Amino acid replacements in a nanobody designed against a Fic family protein

The target was a Fic family protein, possibly a single domain of it, with the sequence: MIEELCDYVNERWNEKSPLHLASYVMWRLNWIHPFTDGNGRTSRAASYLILCVKLGYLLPGKLTIPEQISADKRPYYKALEEADIAWREGKIDLTAMKELLGSMLAAQLVAVHEDSKLGGE

The starting nanobody, numbered sequentially like the target, was: QVQLQESGGGLVQPGGSLRLSCAASGRISDSGSYSWFRQAPGKEREFVAVAIWLLELTFYADSVQGRFTVSRDDAKNTVYLQMNSLKPEDTAVYYCAILARTSSGGVQLYWGQGTQVTVSS

A model of the two together, with the target as the first chain:
């Protein structure tokens, strides 16, 4: 099942949006549950890495997407469940996860900008 | 080094519209983060909007959602903020900001000098 995850990401690398691929890895790695422990942390780290690779730089700031999820997992668990429900019907539907990751990325970048000094130094 | 110049500010009556421009001295990258902030006298700098074109992501502060729109013109290296249904509370100096990639794989934050928007009867 890990091979299928990797094949999906590799085959669709240039077809699907970066938020779709990050959401897919976040959901699918948790769904496969390949490790005894650390599946949530590994899925979050892998998803975040995909975004950085797609953008071509390390996303700045301390309020990272993984930190936001760790601070409150309820919206994250809800987005995972919505993807699981769609999968029981044979569909990949990552709408909720993509919306969540998009909003968390925006919050991360807002925090970076709010911490900076006007006029640059 | 990237230089940013805002323009399009001015005096406008409540309910009116303005379009702010942010001209960049260098090429605007799809992977960069492009934002607008504002600062009213005696207040902290406040987030207005952020866009990452590569991700097709735009995000707005609650106070401007539905009234303000971020866009760009790649040919002119310019980012815009369309402001509709302006209120006295929108009175502020408006700043654009860009996160641009460095050669080391990180990012640098650049700020413009600001343009005054005054919404008054």
């Amino acid at each position: 099942m890990i091979e299928e995850l990797c094949d999906y990401v590799n085959e669709r690398w240039n077809e699907k949006s970066p938020l779709h691929l990050a959401s897919y890895v976040m959901w699918r790695l948790n769904w496969i549950h390949p490790f005894t422990d650390g599946n949530g942390r590994t899925s979050r780290a892998a998803s975040y890495l995909i975004l950085c690779v797609k953008l071509g730089y390390l996303l700045p700031g301390k309020l990272t997407i993984p930190e936001q999820i760790s601070a409150d997992k309820r919206p994250y668990y809800k987005a995972l469940e919505e993807a699981d429900i769609a999968w029981r019907e044979g569909k990949i539907d990552l709408t909720a996860m993509k919306e969540l990751l998009g909003s968390m990325l925006a919050a991360q970048l807002v925090a970076v900008h709010e911490d900076s000094k006007l006029g640059g130094e | 080094q990237v230089q940013l110049q805002e323009s399009g500010g001015g005096l406008v009556q409540p309910g009116g519209s303005l379009r702010l421009s942010c001209a960049a001295s260098g090429r605007i990258s799809d992977s960069g983060s492009y934002s607008w902030f504002r600062q009213a006298p005696g207040k902290e700098r406040e987030f207005v909007a952020v866009a990452i074109w590569l991700l097709e992501l735009t995000f707005y502060a609650d106070s401007v959602q539905g009234r303000f729109t971020v866009s760009r013109d790649d040919a002119k290296n310019t980012v815009y903020l369309q402001m509709n249904s302006l209120k006295p509370e929108d009175t502020a100096v408006y700043y654009c900001a860009i996160l641009a990639r460095t050669s080391s794989g990180g990012v640098q934050l650049y700020w413009g000098q600001g343009t005054q928007v005054t919404v008054s009867s």

All structures and effects described here were computed, and none was measured in the laboratory.

The first mutant carried A97I in CDR3, where alanine only grazed target His113. It scored below the starting design, which remained the running best. Isoleucine made no closer contact, and binder Trp111 stopped packing against His113, so the added bulk may have disturbed a neighbor without offering anything in return.

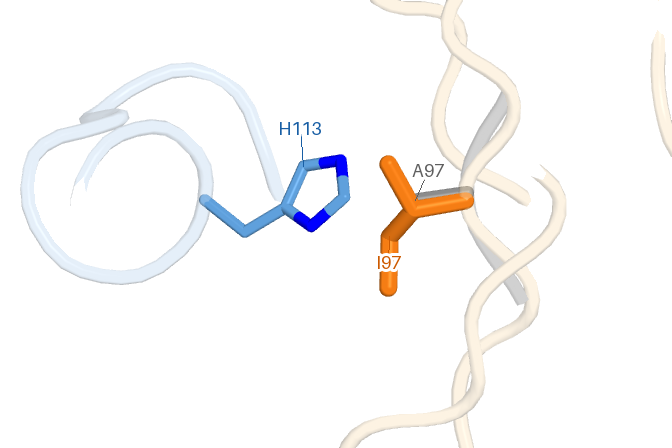
A97I beside target His113, with the old side chain in gray, the new one in orange and target residues in blue. Each close-up shows one of several predicted models, with close polar atoms joined by dashes; the description keeps to bonds found in a majority of the models.

The replacement V107F altered a CDR3 valine that rested on target Tyr57 and Pro60. It was expected to reduce affinity and was dropped. Phenylalanine touched the same two residues. Some packing appeared elsewhere, but binder Ser31 and Trp111 lost their hydrogen bonds to the target, suggesting that the ring shifted the interface.

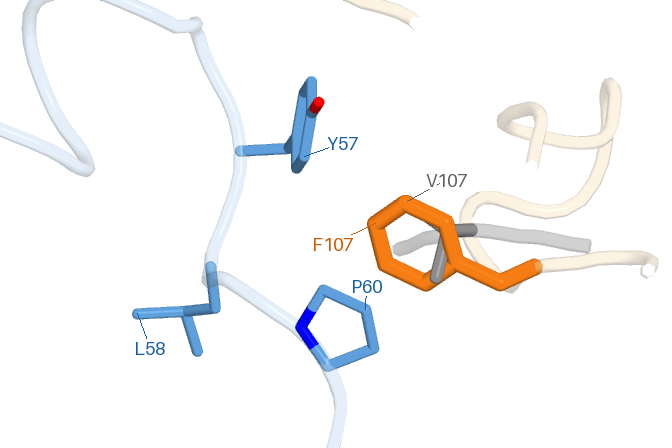
V107F with target Tyr57, Leu58 and Pro60.

In CDR2, L55E replaced a leucine that lay against target Pro18 and Leu55. This mutant was far inferior by the score, and no reliable binding arrangement emerged. Burying a carboxylate against nonpolar side chains is costly, which was the likely cause.

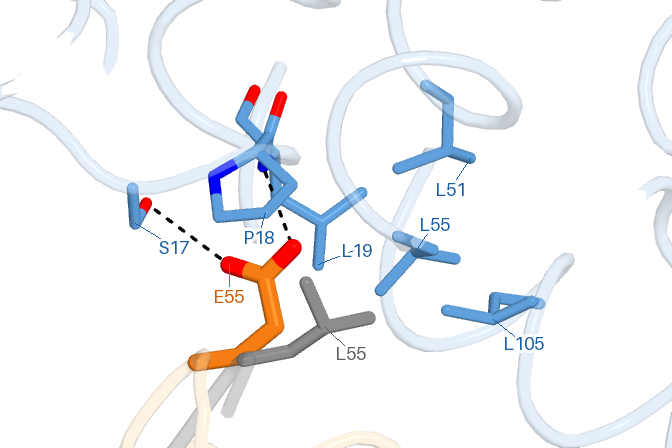
L55E with target Ser17, Pro18, Leu19, Leu51, Leu55 and Leu105.

V107W put tryptophan in place of the valine lying on target Tyr57 and Pro60. The replacement was predicted to be deleterious. The indole reached no additional partners, and despite some gains elsewhere, binder Ser31 lost its hold on target Leu55, as did binder Ile52 on target Leu105. Both aromatic residues tried here seemed too large for the site.

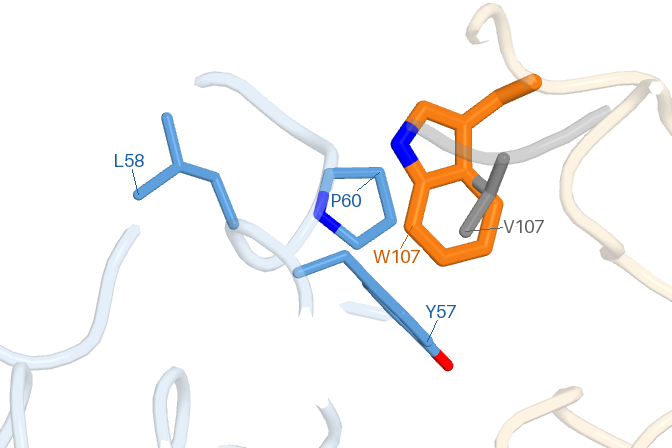
V107W with target Tyr57, Leu58 and Pro60.

The CDR3 replacement L99M changed a leucine that touched target Pro60. The mutant scored level with the running best and was not retained. Methionine contacted target Leu109, Val112 and His113 as well as Pro60. A flexible nonpolar chain apparently fitted, but its wider reach brought no predicted advantage.

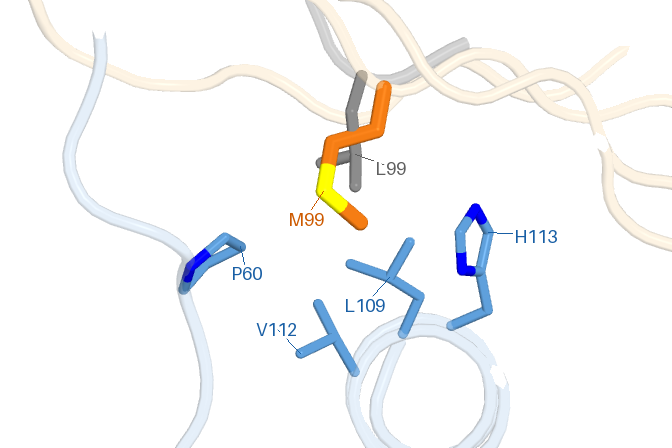
L99M with target Pro60, Leu109, Val112 and His113.

Ser33 of CDR1, which brushed target Tyr57, Leu109 and His113, was changed in S33H. The mutant scored far below the running best. It could not be placed on the target with confidence, perhaps because an imidazole ring needed more room than these three neighbors left.

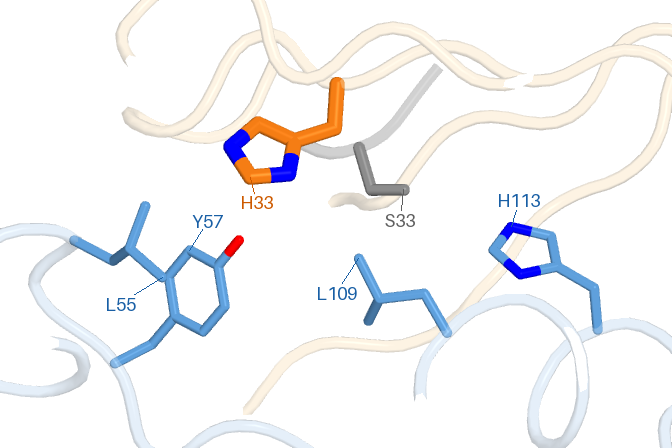
S33H, laid onto the earlier design's pose, with target Leu55, Tyr57, Leu109 and His113.

The adjacent Gly32 made only marginal contact with target Tyr57. Its replacement, G32I, was expected to reduce affinity greatly, and the modelled complex was unreliable. Glycine fits tight spaces and permits unusual backbone angles, and a β-branched residue could have interfered on either count.

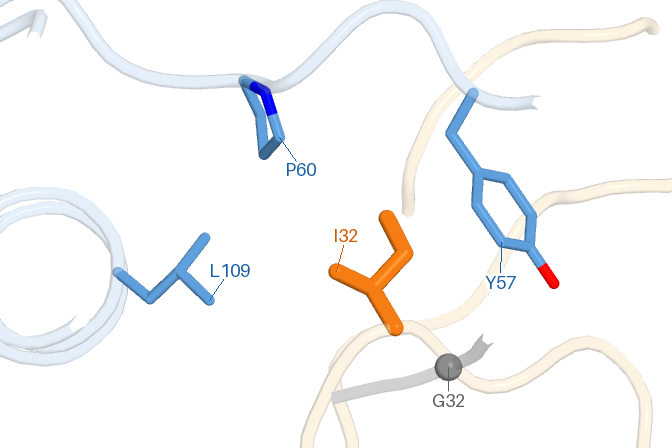
G32I with target Tyr57, Pro60 and Leu109.

L109D introduced an acid into CDR3, where binder Leu109 had leaned on target His113. The mutant was superior by the score and became the running best. Aspartate formed a hydrogen bond to target Ser116, while binder Trp111 lost its own, and binder Leu99 gained packing against target Leu109 and Val112. With polar partners nearby, this site probably accommodated a carboxylate more readily than the site of L55E did.

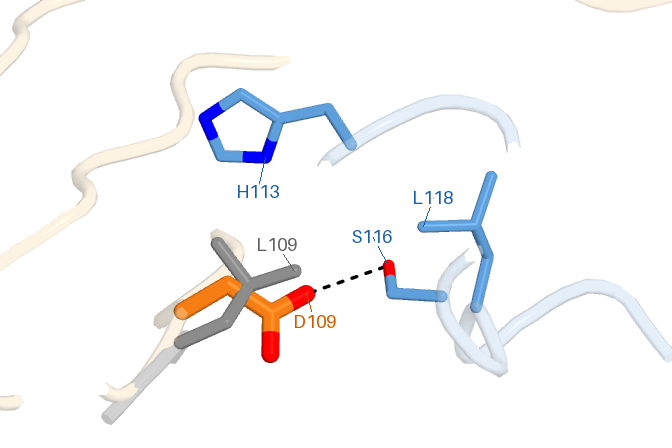
L109D with target His113, Ser116 and Leu118.

One mutant combined G32T with L99K. Binder Gly32 had skimmed target Tyr57, and binder Leu99 now sat against target Leu109, Val112 and His113. The pair was predicted to be strongly deleterious, leaving no credible pose. Either β-branching at position 32 or a charge in the largely nonpolar surroundings of position 99 could have been responsible.

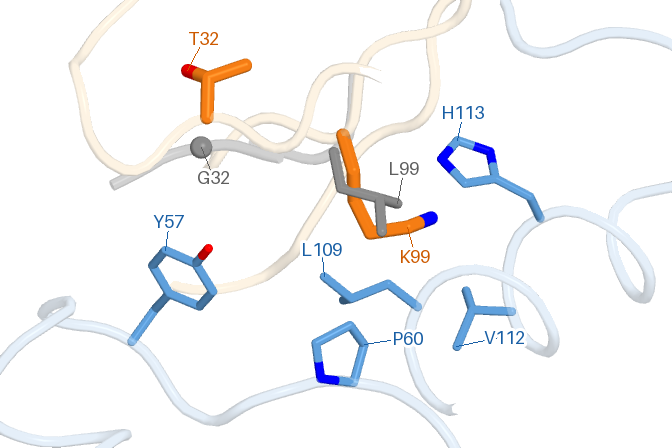
L99K and G32T with target Tyr57, Pro60, Leu109, Val112 and His113.

S35P replaced a CDR1 serine that only lightly touched target His113 in the running best. This mutant scored far lower. Proline did pack against His113, but binder Ser31 lost its hydrogen bond to the backbone of target Leu55, and binder Leu99 parted from target Leu109. Proline lacks an amide hydrogen and restricts the backbone, so it may have distorted the strand.

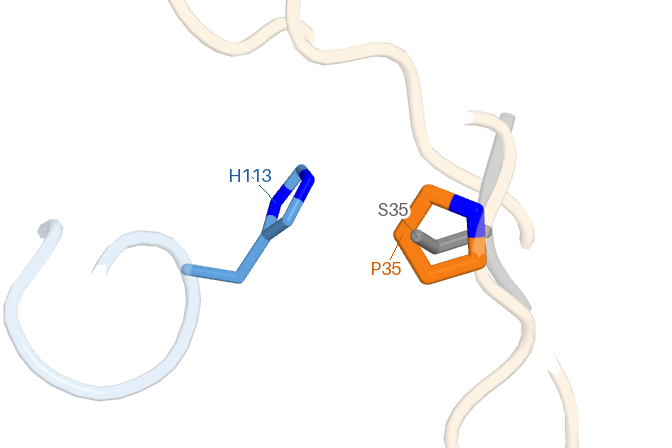
S35P with target His113.

L54A shortened a CDR2 leucine that packed against target Leu55. It was expected to enhance affinity and joined L109D in the running best. Alanine only skirted target Pro18, Lys54 and Leu55. However, binder Phe47, Leu55 and Glu56 gained contacts with target Ala106, Lys54 and Ser17, respectively, while binder Ser31 and Leu57 each lost one interaction. The smaller side chain may have let the loop settle more favorably.

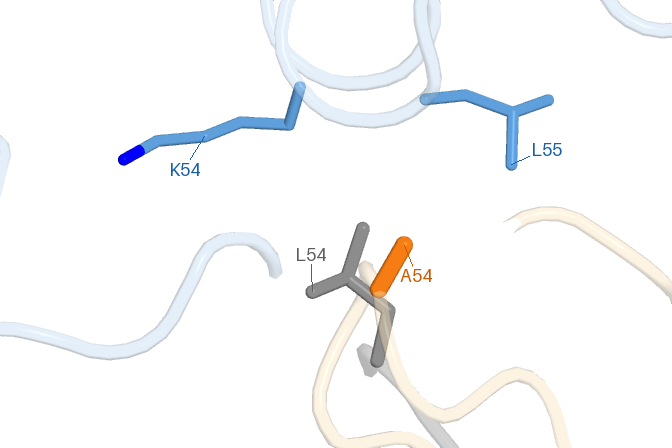
L54A with target Lys54 and Leu55.

In L99V, valine replaced the binder leucine lying against target Leu109, Val112 and His113. By the score, the result was far inferior. Valine exchanged the contact with Leu109 for one with Pro60, and binder Ser33 and Asp109 gained interactions, so the contacts did not readily explain so large a decline. Since methionine had been tolerated earlier, shortness or β-branching may have mattered.

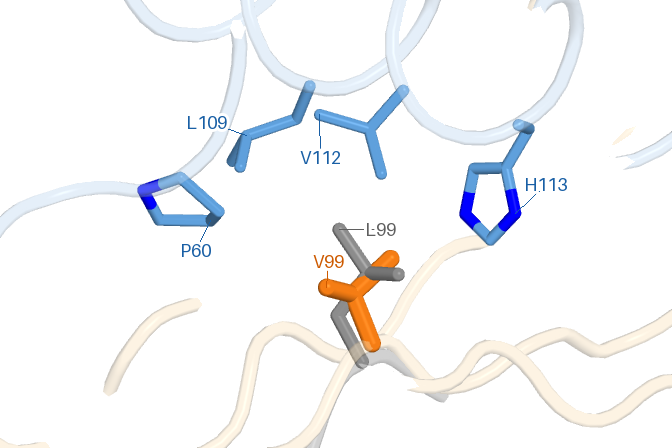
L99V with target Pro60, Leu109, Val112 and His113.

I28L changed a CDR1 isoleucine that had no consistent contact with the target. It was predicted to be neutral and was not kept. Leucine made no lasting contact either, as might be expected of a conservative exchange outside the interface.

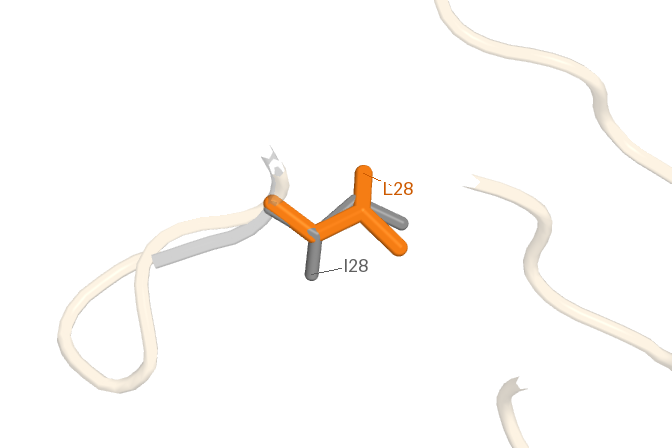
I28L, with no target residue near enough to be drawn.

L99R and T102S were made together in CDR3. Binder Leu99 had contacted target Leu109, Val112 and His113, whereas Thr102 had no regular partner. The mutant scored far below the running best and yielded no trustworthy complex. The charged arginine was the likelier cause, although neither replacement was tested alone.

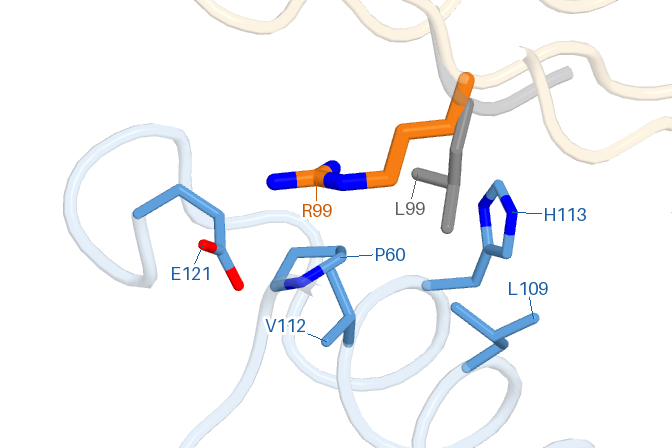
L99R with target Pro60, Leu109, Val112, His113 and Glu121.

F59T removed a CDR2 ring that covered target Gly102, Ser103 and Ala106. Little change in affinity was expected, and the running best kept its phenylalanine. Threonine still touched Gly102 and Ala106 and formed a hydrogen bond to the Gly102 backbone, which may have offset the lost packing.

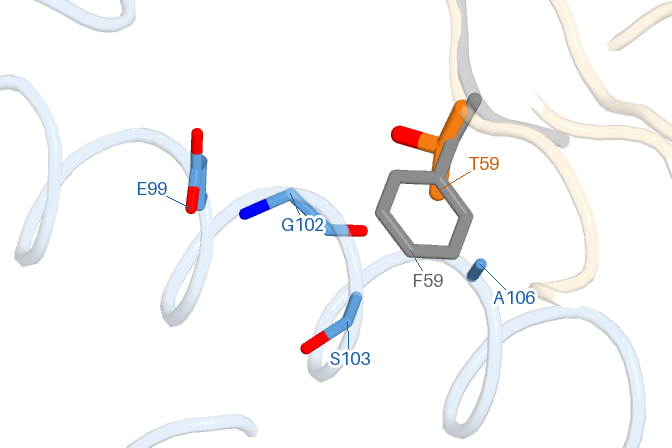
F59T with target Glu99, Gly102, Ser103 and Ala106.

Another mutant paired L57F in CDR2 with R101Y in CDR3. Binder Leu57 had touched target Leu19, and binder Arg101 had lain along target Tyr57. The combination was predicted to be beneficial and became the running best. Phenylalanine spanned target Leu19, Gly102 and Leu105, while tyrosine packed against target Leu55 and Tyr57 and formed a hydrogen bond to the backbone of Leu58. Binder Ser31 regained its bond to target Leu55 but lost that to Tyr57, and binder Asp109 bonded to target His113. Both rings plausibly covered more nonpolar surface, but their contributions could not be separated.

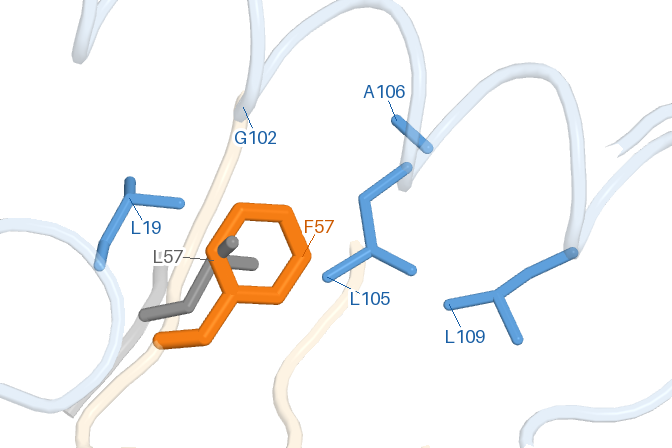
L57F with target Leu19, Gly102, Leu105, Ala106 and Leu109.

The best design overall thus carried L54A, L57F, R101Y and L109D. It scored far above the starting nanobody, and its interface was predicted with confidence.

Its sequence was: QVQLQESGGGLVQPGGSLRLSCAASGRISDSGSYSWFRQAPGKEREFVAVAIWALEFTFYADSVQGRFTVSRDDAKNTVYLQMNSLKPEDTAVYYCAILAYTSSGGVQDYWGQGTQVTVSS

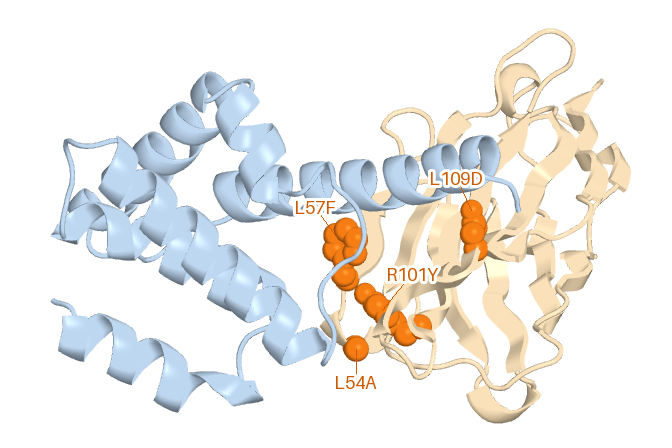
The whole final complex, with the target in pale blue, the binder in pale orange and the side chains that differ from the start as orange spheres.

The predictions favored nonpolar coverage of the target's helices. Binder Leu55 lay on target Pro18 and Leu55, while binder Phe47, Val50, Ile52 and Phe57 covered the face running from target Gly102 to Val110. Position 99 suited leucine or methionine beside target Val112 and His113, a residue also contacted by binder Phe37 and Trp111. Aromatic residues at 57 and 101 were favored as a pair, with binder Tyr101, Ser31 and Val107 engaging the target stretch from Leu55 to Pro60. Alanine was preferred to leucine at binder position 54, and aspartate to leucine at 109, near target His113 and Ser116. Position 59 accepted phenylalanine or threonine. The predictions argued against added bulk at binder positions 32, 33, 97 and 107, proline at 35, an acid at 55, and valine or, less certainly, a positive charge at 99.